Q: The target is a TIGR00153 family protein from the Nitrospinae/Tectomicrobia group.

Target sequence: MRAIVQLFTKSPFGALQEHMVASGECVDRVRSMFEALLAGDHEELASIAKDISKIEHRADEIKNEIRDSLPRSIFLPVDRADLLSVLSQQDSIPDTVEDIAFLLTVRRTFVPPSWEDPLIAYVDRCVGTFRSTFEVMDSLEGLLEVGLAGPEADEVLEKIDTVGQLEWKADKAQFDMLRLMFDMEDDLKPVDLFWWSKILREVGDIANYSEKTVDRIRLMLYKK

Starting binder: DDERRFARKQLNILMDMVKELKKFDSPSAREVIAFLKSIYDRFLEDYGDDPELNEIFRRLRALF

Modelled complex:
Amino acid sequence: MRAIVQLFTKSPFGALQEHMVASGECVDRVRSMFEALLAGDHEELASIAKDISKIEHRADEIKNEIRDSLPRSIFLPVDRADLLSVLSQQDSIPDTVEDIAFLLTVRRTFVPPSWEDPLIAYVDRCVGTFRSTFEVMDSLEGLLEVGLAGPEADEVLEKIDTVGQLEWKADKAQFDMLRLMFDMEDDLKPVDLFWWSKILREVGDIANYSEKTVDRIRLMLYKK
Amino acid sequence: DDERRFARKQLNILMDMVKELKKFDSPSAREVIAFLKSIYDRFLEDYGDDPELNEIFRRLRALF
């Protein structure tokens, strides 16, 4: 078991973490996309969007490699279905970031000045939720070494609870942003309302898929 | 190849948006659909000769 865990291409948690690293590279660019949007720097925004698309493609390739390798693995400490469920949730994160990049680049979107601080705060909450999920996923190889149980598993379950609390706060911040938008609806065109509702939802989905990822880990740990 | 993959994903996003908006019978929804049509027309101008995108262009055109 330990020799297999040390070989990243043969460890399922190491492979999931490799995908999470690529997902994190996408998420790491989200705040700078919104900073470029607020600055009116459309060239920088387009440049960031191109980087995100390349990283998302790499994440998709890692996902496909994981899915292709699972039939050959004879030492799986957990069910293949559980691993595929976790992978499915985490693979939605780079997809979501790429969708945000599309929404921000295909149309020059008006940003009300009163939104600038709460929008960045909202983005930061969603990115922070992902970072908490990243910490959970990063701990799984070490947890595997002690049998996915005991005080170490209890510690991971507490981190998962924290992810859920952060996602709940991100969901509240999304609602607050929607309330700001509807308070201004007479000052916004129908396209602005529709576009912002999509952008705000996609940003929130970073936090949502982050929580769903660790919820699958929680279920997997309970089977032990 | 990267540009085609990106365009296909963007056209799928547009398709989902049009499907969502068509559930409403309102002037505001029609205005947004008209805007989405303008994005479709730009994609058709840029990628309309790509045979691998023909099917998604056809499916999306049928929704407008």

A: All structures and effects on binding here are computational predictions, not measurements.

Q: What do p.Asp2Phe and p.Ser28Ala together do to the binder's predicted affinity?

A: They raise it, so this variant becomes the reference, the best design so far. In the binder's first helix, Asp2 only grazes target His57, whereas Phe2 lies against Ser53 and Lys54. In the second helix, Ala28 keeps serine's contact with target Pro190. Added ring packing and alanine's preference for helices could both help, but their effects cannot be separated.

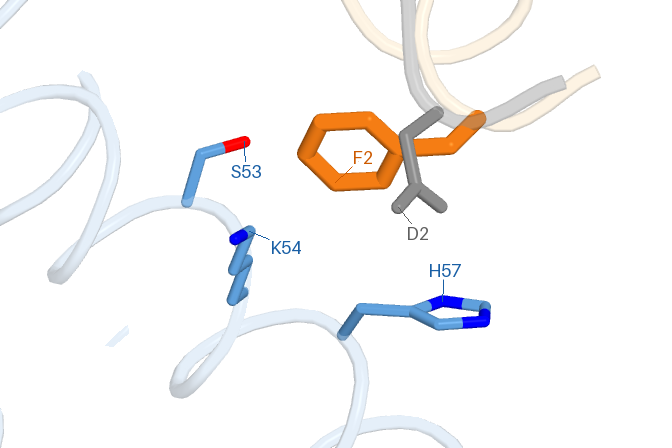
p.Asp2Phe near Ser53, Lys54 and His57, with the old side chain gray, the new one orange and target residues blue. Dashes in these pictures mark polar contacts in a single prediction; the text counts only contacts that most of the models share.

Q: Does p.Glu31Arg show enhanced predicted affinity over the reference?

A: No, greatly diminished. Glu31, in the second helix, rests on target Pro190, while arginine only skims Pro190 and Val191. Looser packing and the reversed charge may contribute, though the contacts hardly explain so large a drop.

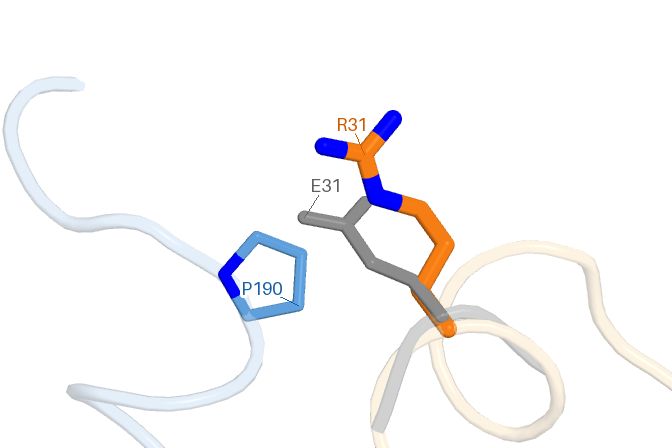
p.Glu31Arg beside target Pro190.

Q: Would you expect p.Ile13Val to destabilise the complex?

A: No, its stability likely stays the same. Both side chains pack against target Phe102 from the first helix, so the extra carbon of isoleucine seems dispensable. The reference keeps Ile13.

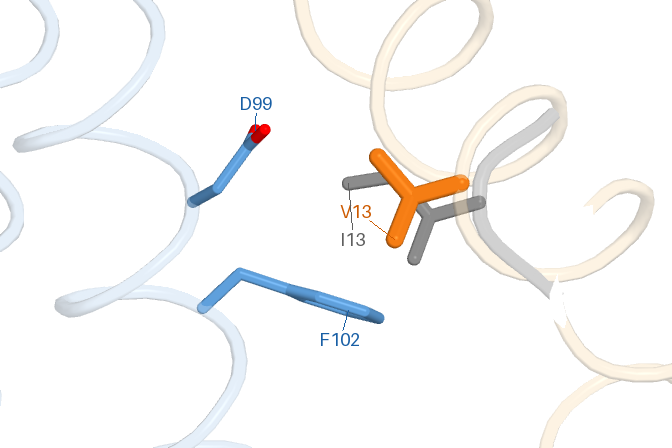
p.Ile13Val with target Asp99 and Phe102.

Q: Evaluate p.Arg5Tyr: better binder, worse binder, or equivalent?

A: Equivalent, by prediction. Arg5, in the first helix, forms a salt bridge with target Glu56 and both hydrogen-bonds to and packs against His57. Tyrosine hydrogen-bonds to Glu56 and lies against both residues, which plausibly compensates for the lost charge. Arg5 stays.

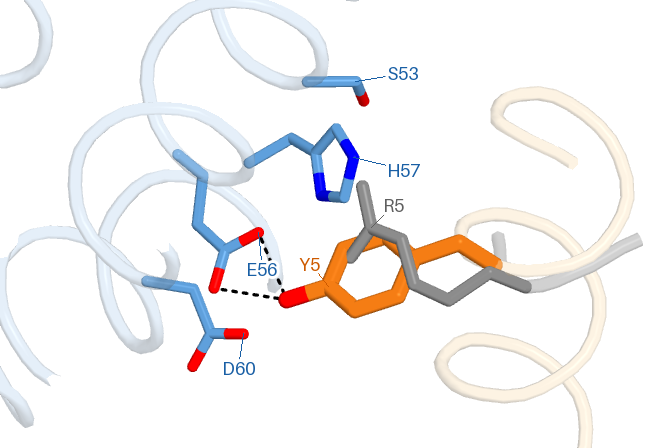
p.Arg5Tyr among target Ser53, Glu56, His57 and Asp60.

Q: What does p.Phe6Arg do to predicted affinity?

A: It raises it, and Arg6 enters the reference. Phe6 packs against target Ser53 and Glu98, which arginine only brushes here. Next door, binder Arg5 gives up packing on His57 but gains a salt bridge to Asp60, while Phe2 reaches His57. A long, positive side chain may suit this acidic neighbourhood better than a ring, although its direct contacts do not account for the gain.

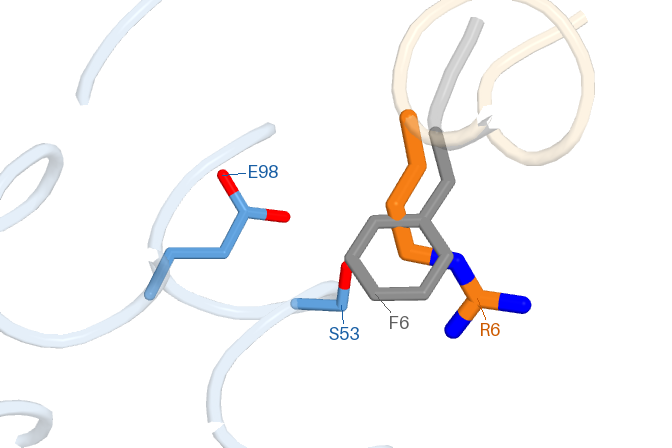
p.Phe6Arg with target Ser53 and Glu98.

Q: Is affinity predicted to be enhanced with p.Phe2Leu plus p.Glu20Trp?

A: No, diminished. Leu2 packs against target His57 just as Phe2 does. Farther along the first helix, Trp20 trades glutamate's salt bridge with target Lys198 for contact with Phe194. Losing that charge pair is a plausible cause, but the smaller side chain at position 2 could also matter.

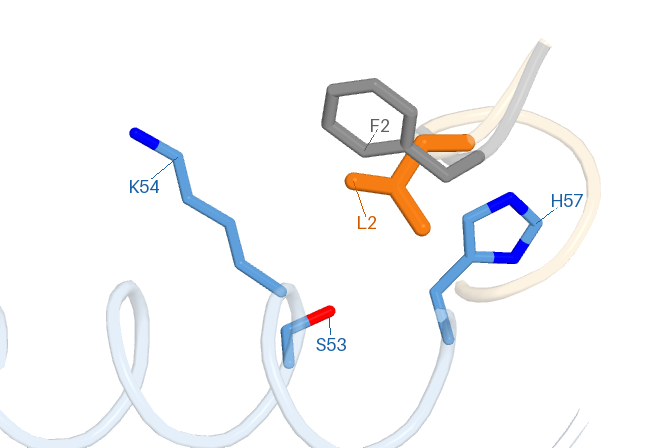
p.Phe2Leu near target Ser53, Lys54 and His57.

Q: Would you expect p.Lys9Glu with p.Phe35Tyr to destabilise the complex?

A: No, predicted stability is about the same, and neither is kept. In the first helix, Lys9 forms salt bridges with target Asp95 and Glu98, whereas Glu9 puts negative charge near Glu56 and Glu98. In the second, Tyr35 preserves the ring's packing against target Arg107, Val191 and Trp195 and adds a hydrogen bond to Arg107. Binder Glu3 also pairs with target Lys50. Gains may offset repulsion, or both mutations may matter little.

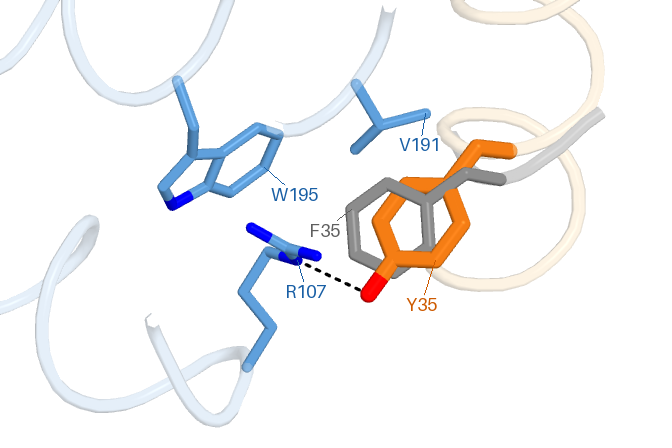
p.Phe35Tyr with target Arg107, Val191 and Trp195.

Q: How does p.Glu31Ile with p.Phe35Thr rate: better, worse, or equivalent?

A: A worse binder, by prediction. Ile31 has only glancing contact with target Pro190 and Val191, where glutamate sits against Pro190. Thr35 still meets Val191 but loses Arg107 and Trp195. The second helix probably covers the target less well, though neither mutation can be blamed alone.

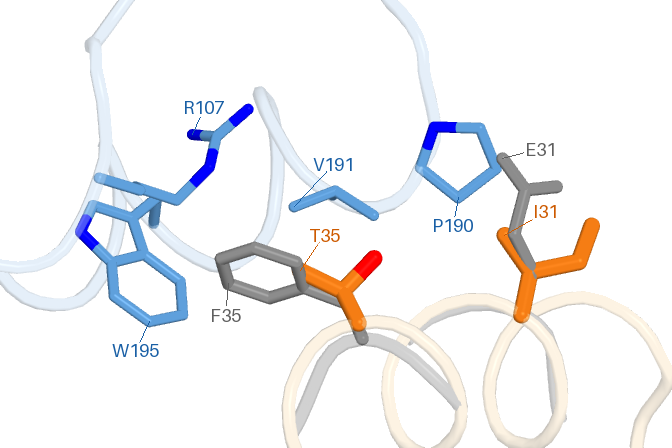
p.Glu31Ile and p.Phe35Thr with target Arg107, Pro190, Val191 and Trp195.

Q: What does p.Met17Arg do to modelled affinity?

A: It lowers it sharply. Met17 extends from the first helix onto target Phe194, Trp195 and Lys198. Arginine loses Trp195, as does binder Ile39, and binder Arg42 loses its hydrogen bond to the backbone of target Val106. A positive charge on this greasy patch, beside a lysine, probably unsettles both helices' fit.

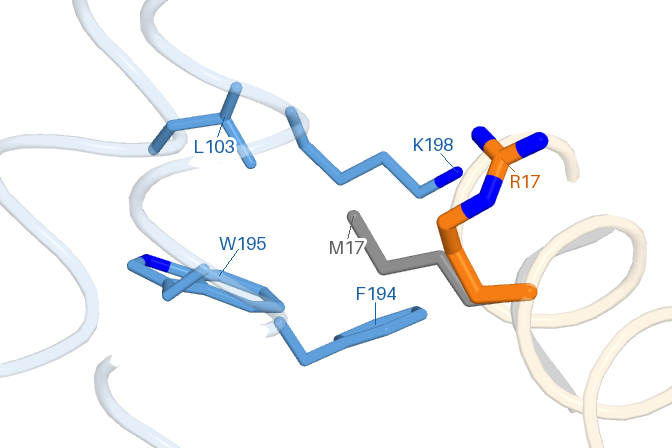
p.Met17Arg among target Leu103, Phe194, Trp195 and Lys198.

Q: Does p.Leu14Ile enhance predicted affinity over the reference?

A: No, it is comparable, and Leu14 stays. Isoleucine makes fuller contact with target Phe102, at the edge of leucine's reach, but binder Arg5 lets go of Asp60. Either hydrophobic shape appears acceptable at this spot on the first helix.

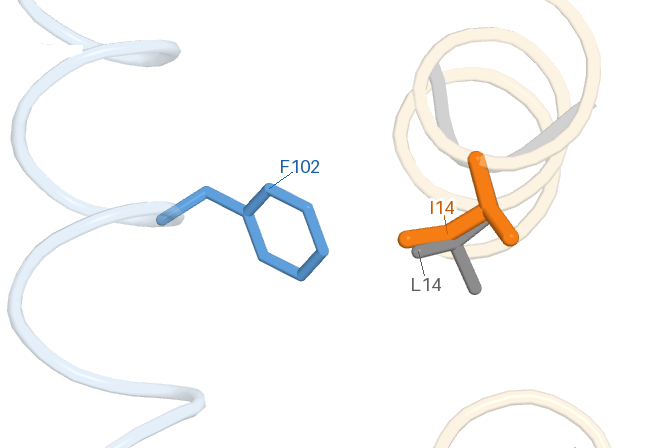
p.Leu14Ile beside target Phe102.

Q: With Arg6 now present, would you expect p.Ile13Val to destabilise the complex?

A: No, the complex is likely stabilised, and Val13 joins the reference. Ile13 here touches target Asp99 and Phe102, while valine touches only Phe102. Binder Phe2 shifts from His57 to Lys50, Glu3 forms a salt bridge with Lys50, and Arg5 packs on His57 instead of Asp60. The smaller residue may let the helix settle differently, but similar shifts occur in variants that do not improve. Since this mutation was neutral earlier, any benefit seems to depend on context.

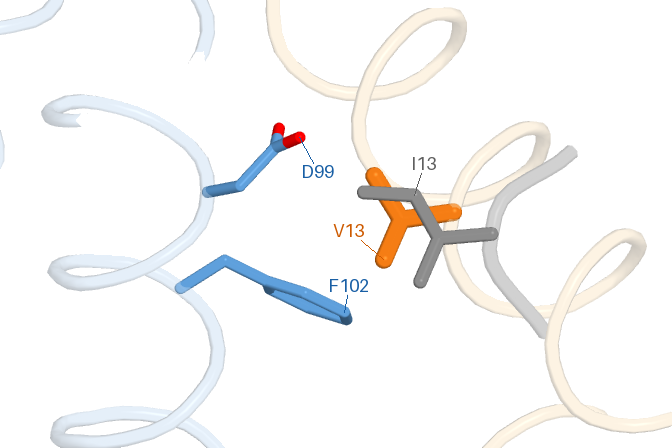
p.Ile13Val alongside target Asp99 and Phe102.

Q: Evaluate p.Glu3Leu: better, worse, or equivalent?

A: Predicted to bind worse. Near the start of the first helix, Glu3 pairs with target Lys50, whereas leucine finds no lasting partner. Binder Phe2 also leaves Lys50, and the hydrogen bonds from Arg5 to His57 and Arg6 to Ser53 disappear. The salt bridge may help hold this end in position.

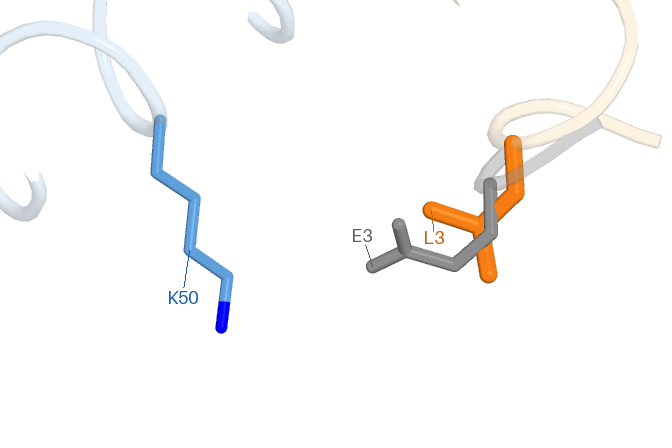
p.Glu3Leu near target Lys50.

Q: What does p.Asp1Ser do to predicted affinity?

A: Nothing meaningful, so Asp1 remains. Neither residue makes steady contact with the target from the binder's terminal loop, which probably explains the indifference.

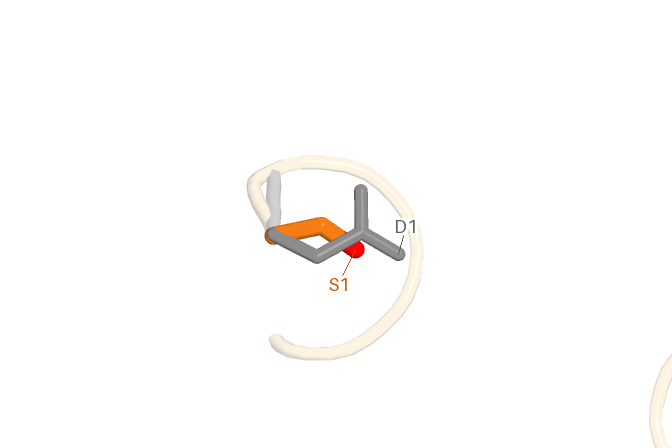
p.Asp1Ser, with no target residue close enough to be drawn.

Q: Is the p.Gln10Phe variant predicted to have enhanced affinity?

A: No, diminished. Gln10, in the first helix, lies against target Phe102. Phenylalanine keeps that contact and reaches Val106, but binder Met17 loses Leu103 and binder Phe43 loses Phe102. The bulky ring may displace its neighbours, costing more than it adds.

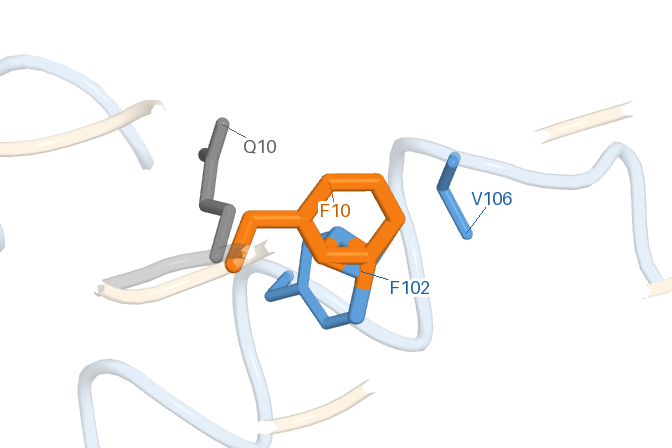
p.Gln10Phe with target Phe102 and Val106.

Q: Would you expect p.Arg6Asn to destabilise the complex?

A: Yes, it is likely destabilised. In the current reference, Arg6 packs against target Ser53 and hydrogen-bonds to it, while asparagine scarcely reaches Ser53 or Glu98. Binder Phe2 and Glu3 lose Lys50, and Lys9 no longer packs on Glu98. Since phenylalanine also fares worse than arginine, length combined with positive charge seems to matter, rather than bulk or polarity alone.

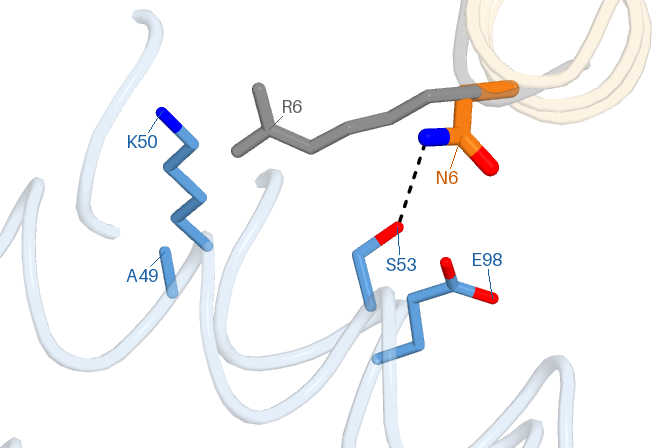
p.Arg6Asn among target Ala49, Lys50, Ser53 and Glu98.

Q: Evaluate p.Val32Gln: better binder, worse binder, or equivalent?

A: A far worse binder, by prediction. Val32, in the second helix, nestles against target Pro190, Val191 and Phe194. With glutamine, the binder cannot be placed reliably, so its new contacts are unknown. A longer, polar side chain probably fits poorly into this hydrophobic cluster.

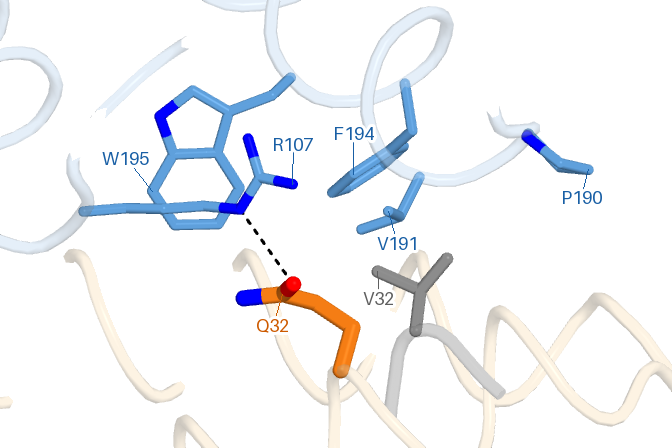
p.Val32Gln near target Arg107, Pro190, Val191, Phe194 and Trp195.

Q: Which design is best overall?

A: The one carrying p.Asp2Phe, p.Phe6Arg, p.Ile13Val and p.Ser28Ala. It is predicted to bind far better than the starting design, and its interface is modelled with confidence.

Final binder: DFERRRARKQLNVLMDMVKELKKFDSPAAREVIAFLKSIYDRFLEDYGDDPELNEIFRRLRALF

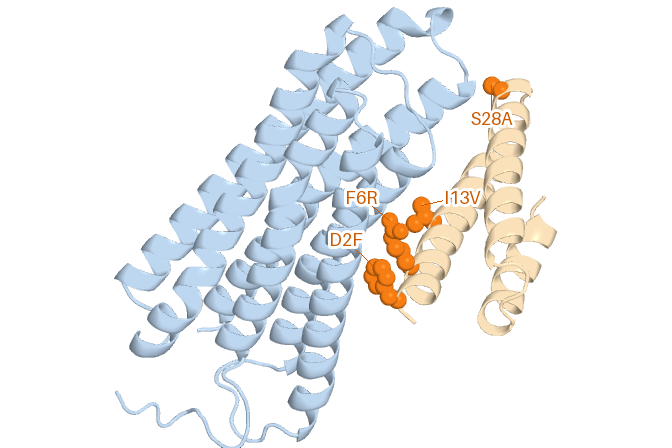
The final complex, with the target pale blue, the binder pale orange and side chains that differ from the start as orange spheres.

Q: What does this target want from a binder?

A: The predictions favor hydrophobic side chains on its nonpolar surface: binder Met17 against Leu103, Phe194 and Trp195, Val32 against Pro190, Val191 and Phe194, and probably an aromatic ring at 35 against Arg107, Val191 and Trp195. Around target Phe102, they favor moderate size, with Gln10, Val13 and either leucine or isoleucine at 14.

On the polar surface, they favor binder Glu3 opposite Lys50, Arg6 at Ser53, and arginine or tyrosine at 5 facing Glu56 and His57. Phe2, Glu20 and Ala28 belong to the best design, though none is tested alone, and the value of Lys9's salt bridges remains unresolved.

The changes most disfavored are arginine at 17 or 31, where glutamate is preferred, and glutamine at 32. The predictions also argue against phenylalanine at 10, leucine at 3 and asparagine at 6.